# A minibinder against an HxlR family regulator

The target is a DNA-binding transcriptional regulator of the HxlR family, from Actinomycetes.

Target sequence: MTRQALERLAAKWRVLLIYSLLAGPRRPAELRRRVPGITQKMLTETLRGMEADGLVERRVLKQAAPQHVEYELTALGLTLEEPLAAICKWASVNH

Starting binder sequence: SPRVDPDAQLRMLAALLGPDVLAELSPEDLRAVLRGTASPAQKERVARGVERGFRRARRRRAQ

Folding the sequences together gives this model.
């Protein structure tokens, strides 16, 4: 699936973050590196909204400072990968 | 992967696609996509609708 098709979606940051989390939990710094063009403010706001909507879970793996924090797709978040991929693939094929 | 509420899936897919794309799609076609049962005709309608929606969204952002 090409990133270009995903970037045309209205919720492109959420979509790109879903794809960045398919391989497993990731720290915010890793997510920012994987989604070129996203600012720290936009990343934080997007992750907060995705958590509130049940697409991701925030996990604190180390309580003592500095905290080790990761995000992971929920079951709901994982189910969106295949339909998004199909839609973007079909739309990107010249017919 | 475990099945989730199909209505929650549809709402989330719709929110990710956005209003300009949604205006070009039928809910029945999107449900077929979510179930993995979309026919060739449904896939073609979705593809065309998404492209029209992308053009609508681009025009809105340019204003």
């Amino acid at each position: 699936m090409t990133r270009q098709a995903l970037e045309r979606l209205a919720a492109k940051w959420r979509v790109l973050l879903i794809y960045s989390l398919l391989a497993g939990p990731r720290r915010p710094a890793e997510l920012r590196r994987r989604v070129p063009g996203i600012t720290q403010k936009m990343l934080t706001e997007t992750l907060r909204g995705m958590e509130a909507d049940g697409l991701v879970e925030r996990r604190v793996l180390k309580q003592a400072a500095p905290q080790h924090v990761e995000y992971e797709l929920t079951a709901l978040g994982l189910t969106l990968e295949e339909p998004l991929a199909a839609i973007c693939k079909w739309a990107s094929v010249n017919h | 992967s475990p099945r989730v509420d199909p209505d929650a899936q549809l709402r989330m897919l719709a929110a990710l696609l956005g209003p300009d794309v949604l205006a070009e799609l039928s809910p029945e076609d999107l449900r077929a996509v979510l179930r993995g049962t979309a026919s060739p005709a449904q896939k073609e309608r979705v593809a065309r609708g998404v492209e029209r929606g992308f053009r609508r969204a681009r025009r809105r952002r340019a204003q």

All structures and outcomes described here are computed predictions, and none has been measured by experiment.

## Helix 4 and the target's Arg8

The first variant, F54D in the binder's helix 4, is predicted to strengthen binding. Phe54 lies against the target's Arg8 and Leu9, whereas Asp54 gives up Leu9 and forms a salt bridge with Arg8. Pairing with the arginine's positive charge appears to be worth more than the ring's nonpolar contact. This variant becomes the parent, the best design so far, on which new swaps are made.

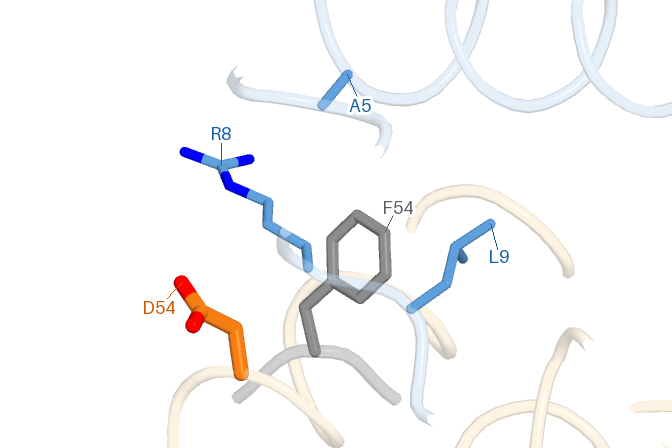
F54D beside target Ala5, Arg8 and Leu9, with the old side chain in gray, the new one in orange and target residues in blue. In every panel, a dashed line is a polar contact in that particular model; only those that persist from model to model count as bonds in the text.

## The leucines of helix 1

L13H, in helix 1, scores far below the parent. The binder's Leu13 rests on a nonpolar patch formed by target Pro83, Leu84 and Ile87, and with histidine there the binder cannot be placed reliably. A likely reason is that the polar ring would be buried among side chains that offer it no hydrogen bonds.

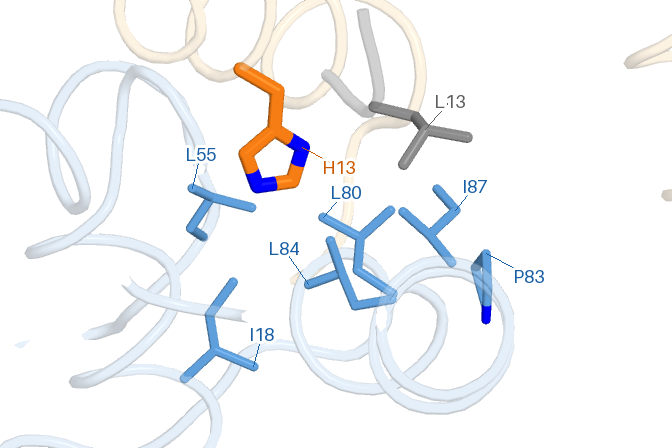
L13H laid onto the parent's pose, near target Leu80, Pro83, Leu84 and Ile87.

A turn along the helix, L16G is computed to be highly unfavorable. In the parent, Leu16 touches target Arg14, Val15 and Leu84, while its backbone hydrogen-bonds to that of target Ala11. The variant has no dependable binding mode. Glycine removes the side chain that makes those contacts, and its flexibility may also loosen the helix.

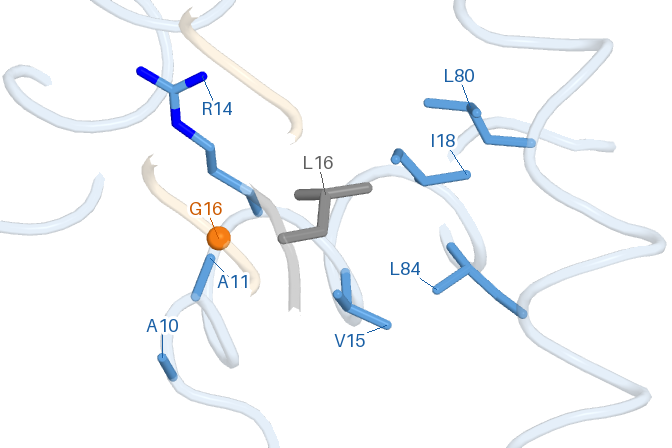
L16G laid onto the parent's pose, among target Ala11, Arg14, Val15 and Leu84.

The neighboring swap, L17M, is predicted to weaken binding greatly. Leu17 reaches both Leu9 and Ile87 of the target, but Met17 holds no lasting contact, and the binder shifts position. Since both residues are hydrophobic, leucine's particular shape seems to matter here.

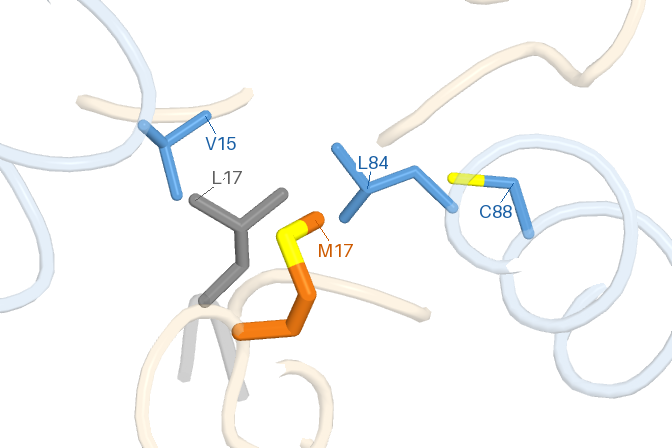
L17M with the parent laid onto the new pose, showing target Val15, Leu84 and Cys88.

## Helix 3 and the loops

The double variant L34E/A38S, which alters helix 3 and the loop after it, is expected to be a much weaker binder. In the parent, Leu34 meets target Pro83 and Ala38 meets target Trp90; the variant's placement is uncertain. Both swaps bring polar groups to largely nonpolar rings, which may explain the loss, but their separate costs are unknown.

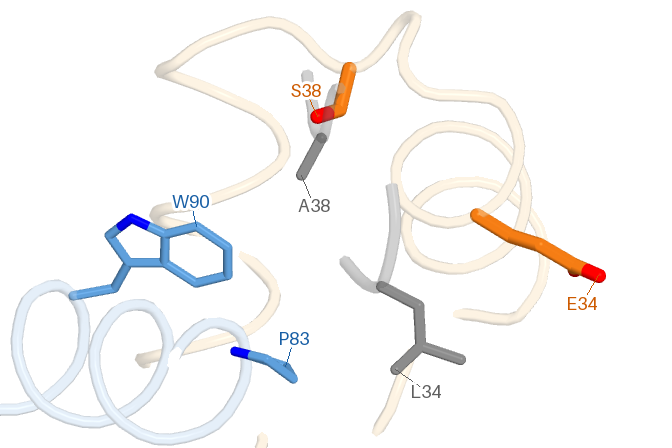
L34E/A38S laid onto the parent's pose, beside target Pro83 and Trp90.

V4P, in the binder's N-terminal loop, is predicted to diminish binding sharply. Val4 covers Ala75, Leu76 and Thr79 on a target helix, and Pro4 retains only Thr79. Proline's ring restricts the backbone, and may keep the loop from settling over the alanine and leucine.

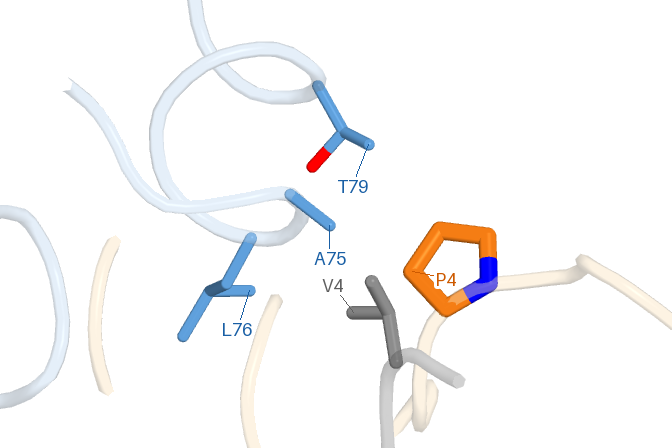
V4P beside target Ala75, Leu76 and Thr79.

With V33E in helix 3, the design scores far below the parent. Val33 sits against target Pro83, Ile87 and Trp90, and no well-defined complex emerges with glutamate in its place. A carboxylate here would probably have to shed its water with no positive partner to compensate.

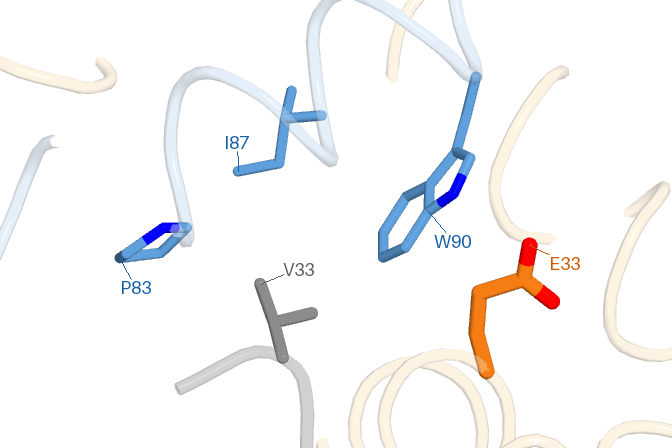
V33E laid onto the parent's pose, near target Pro83, Ile87 and Trp90.

## Along the face of helix 1

Q9F, in helix 1, is computed to be strongly unfavorable. The binder's Gln9 hydrogen-bonds to target Thr79, and the phenylalanine variant finds no reliable seat on the target. The ring cannot replace an amide as a hydrogen-bond partner, and its bulk may add to the penalty.

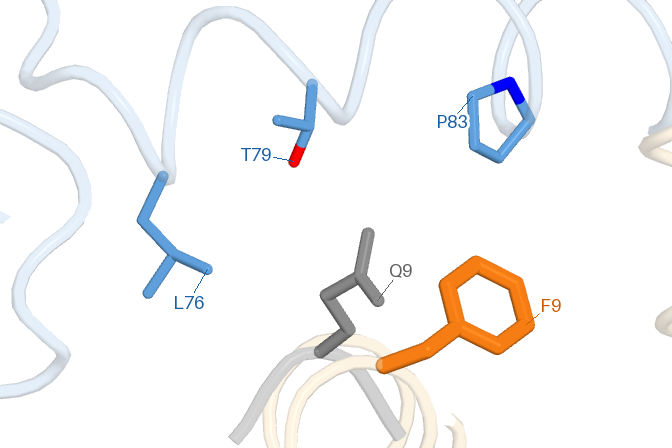
Q9F near target Leu76, Thr79 and Pro83.

A much weaker binder is also expected from M12Y, one turn further on. Met12 fits against target Asp53, Leu55 and Leu80, while tyrosine leaves the arrangement of the complex in doubt. Methionine can bend to follow an uneven surface, as a rigid ring with a polar tip presumably cannot.

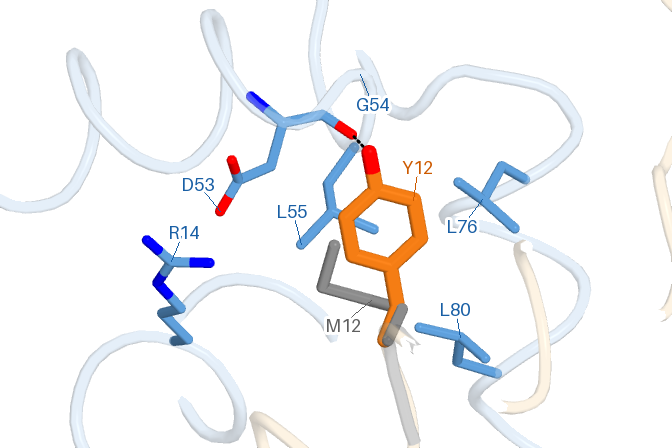
M12Y among target Asp53, Leu55, Leu76 and Leu80.

L16F/G18N, spanning the end of helix 1 and the following loop, is predicted to weaken binding severely. The parent's Leu16 engages target Ala11, Arg14, Val15 and Leu84, while its Gly18 only grazes target Ala10. The variant yields no trustworthy structure for comparison. Phenylalanine may be too broad for the site, or the loop may need glycine's freedom to turn; either swap could be responsible.

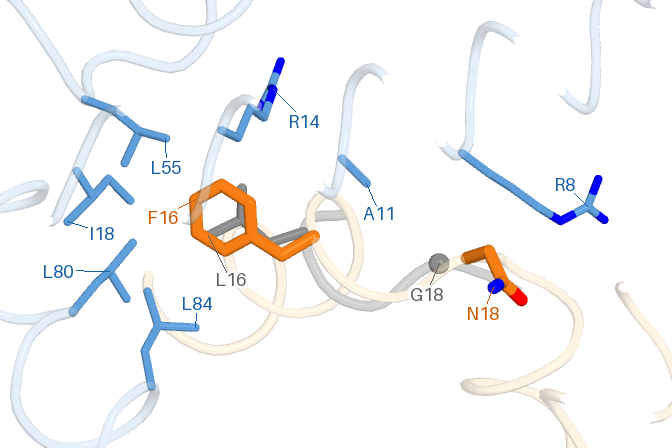
L16F/G18N with target residues including Ala11, Arg14, Ile18 and Leu84.

L17N, at the end of helix 1, scores far below the parent. Where Leu17 links target Leu9 and Ile87, asparagine supplies a short polar amide, and the binder's position becomes uncertain. Asparagine branches at the same carbon as leucine, so a similar outline without hydrophobic character appears insufficient.

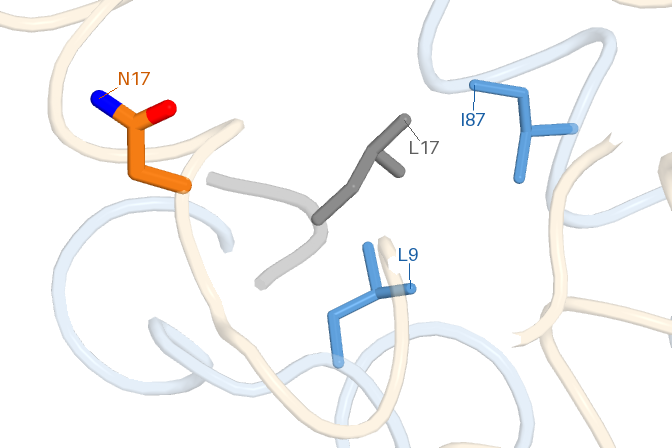
L17N laid onto the parent's pose, near target Leu9 and Ile87.

A15S/L16M, a pair of adjacent swaps in helix 1, is predicted to boost binding. Ser15, like the alanine before it, only brushes target Ala11. Met16 keeps leucine's contacts with target Arg14, Val15 and Leu84, and adds packing against target Ala11, Ile18, Leu55 and Leu80. Its backbone now hydrogen-bonds to the target's backbone at Ala10 as well as Ala11, and elsewhere the binder's Ala8 comes to rest on target Leu76.

The longer, unbranched methionine plausibly fills this mostly hydrophobic pocket better, although neither swap is tested alone. Both are carried forward with F54D in the new parent.

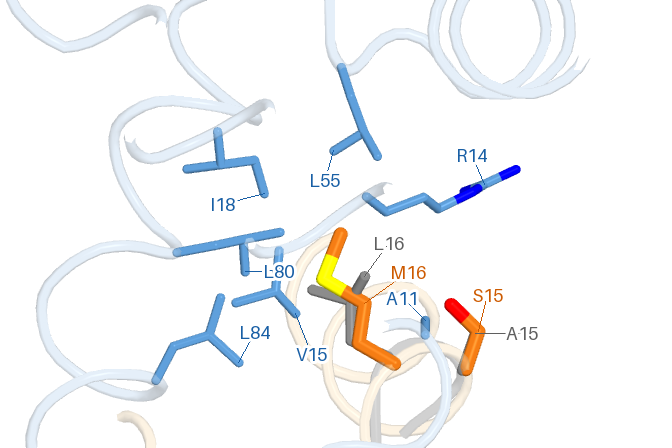
A15S/L16M among target Ala11, Arg14, Val15, Ile18, Leu55, Leu80 and Leu84.

On this parent, M16Y is computed to be very unfavorable. Met16's broad contact with the target pocket around Ile18, Leu55 and Leu84 gives way to a poorly defined complex. The site probably cannot accommodate a wide, stiff ring carrying a hydroxyl, a reading consistent with the earlier phenylalanine-containing variant.

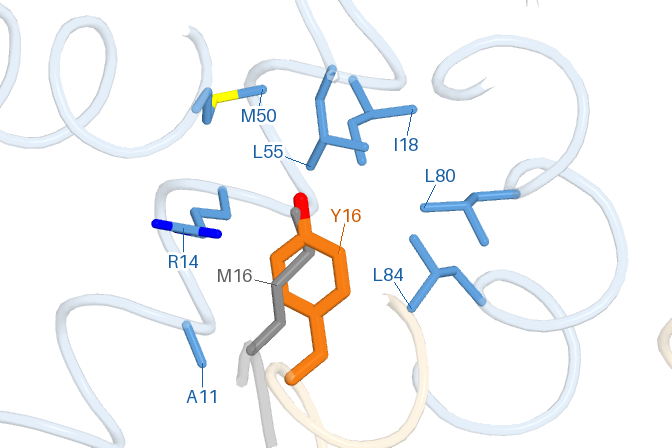
M16Y near target Ile18, Met50, Leu55, Leu80 and Leu84.

## Around the target's Trp90 and Arg8

A38I, in the loop between helices 3 and 4, is predicted to diminish binding. Alanine and isoleucine both touch target Trp90, and in the variant the binder's Ala47 does too. However, the binder loses the packing of Gln9 on target Thr79, Met12 on target Leu76 and Val50 on target Arg8. The larger side chain may nudge the whole binder, trading distant contacts for a local one.

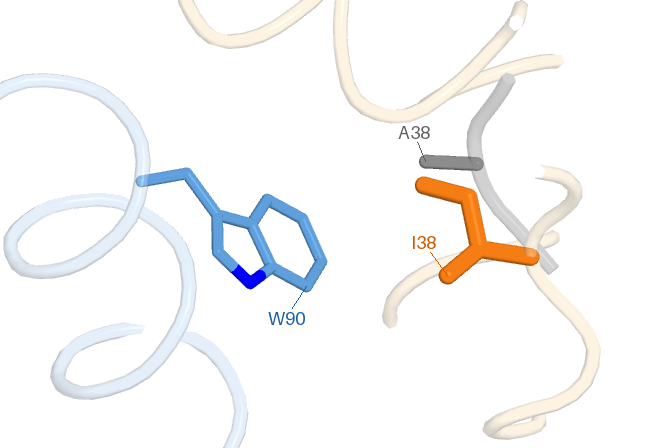
A38I beside target Trp90.

D54F, which restores the starting residue in helix 4, scores far below the parent. Phe54 again lies on target Arg8 and Leu9, but the salt bridge is gone. The binder's Ala47 gains contact with target Trp90 as its Ala38 loses it; Gln9 also parts from target Leu76, and Val50 from target Arg8. Aspartate is thus preferred with either version of helix 1, which supports the inference that the charge pair matters.

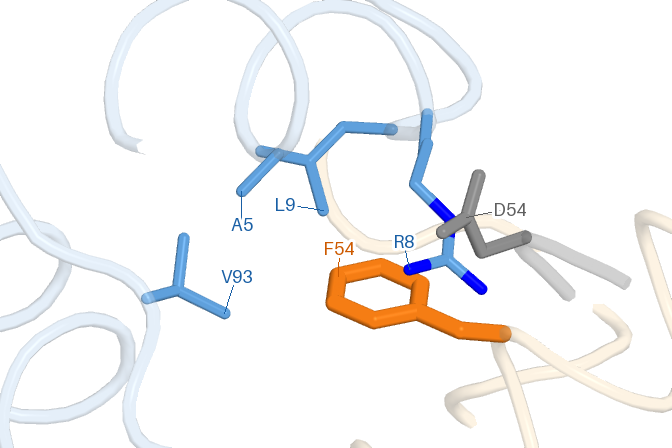
D54F near target Ala5, Arg8, Leu9 and Val93.

## The N-terminal loop and the tip of helix 1

V4A/M16I is expected to be a far weaker binder. In the loop, Ala4 fails to maintain valine's contacts with target Ala75, Leu76 and Thr79. Ile16 still meets target Arg14, Ile18, Leu55 and Leu84, but loses target Ala11, Val15 and Leu80 along with the backbone hydrogen bonds. The binder's Leu13, Leu17 and Ala38 also separate from target Pro83, Ile87 and Trp90, respectively. Alanine may be too short, and isoleucine's branch next to the backbone may fit poorly, but the loss cannot be divided between them.

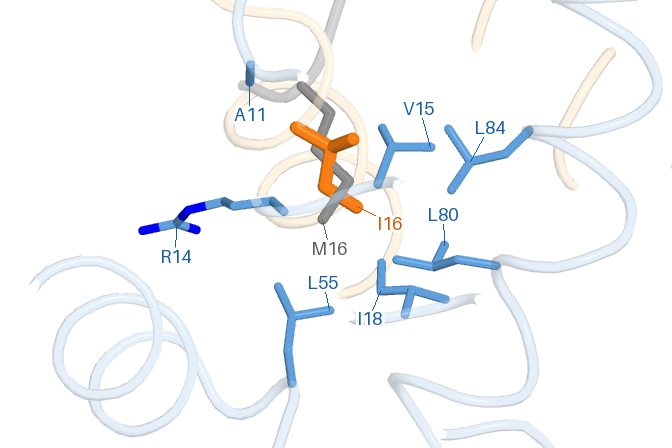
The M16I swap among target Ala11, Arg14, Val15, Ile18, Leu55, Leu80 and Leu84.

L17I is predicted to weaken binding by a wide margin. In the current parent, Leu17 presses on target Ile87, whereas Ile17 only skims target Leu9, Ala10 and Ile87. The binder's Ala47 gains target Trp90, and its Val50 loses target Arg8. Isoleucine matches leucine in size and is similarly hydrophobic, so the result points to shape, as methionine did at this position.

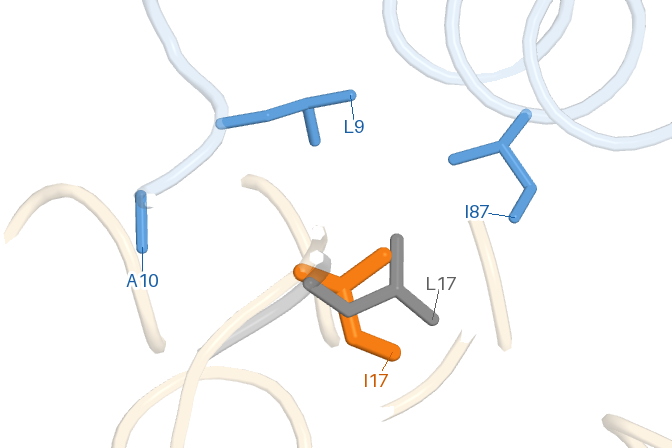
L17I near target Leu9, Ala10 and Ile87.

## The interface as a whole

The best design is A15S/L16M/F54D. It scores far above the starting binder, and its interface is predicted with confidence.

Final sequence: SPRVDPDAQLRMLASMLGPDVLAELSPEDLRAVLRGTASPAQKERVARGVERGDRRARRRRAQ

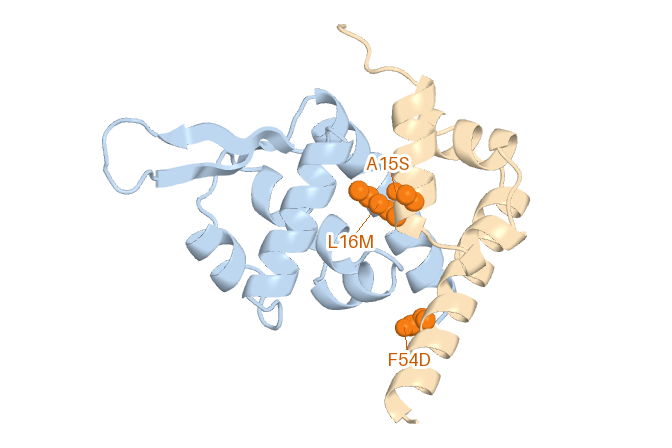
The final complex, with the target in pale blue, the binder in pale orange and the side chains changed by A15S/L16M/F54D as orange spheres.

The predictions favor a closely fitted hydrophobic face on helix 1. At binder position 16, flexible methionine does best, in the company of Ser15: it reaches target Val15, Ile18, Leu55, Leu80 and Leu84 while its backbone bonds to target Ala10 and Ala11. Around it, the favored residues are Met12 against target Leu55 and Leu76, Leu13 against target Pro83 and Leu84, and Leu17 against target Ile87.

The binder's Val4 extends this surface over target Ala75, Leu76 and Thr79, while its Val33, Leu34 and small Ala38 cover the stretch from target Pro83 to Trp90. Binder residues Lys43, Val46 and Val50 add packing from helix 4, though no swaps test them. Polar side chains are favored where they have a partner: Gln9 with target Thr79, and acidic Asp54 with target Arg8.

On the binder, the predictions argue against polar or charged residues at 13, 17 and 33, aromatic rings at 9, 12, 16 and 54, glycine at 16, proline at 4 and added bulk at 38. Even conservative swaps call for care, since neither methionine nor isoleucine is predicted to stand in for Leu17.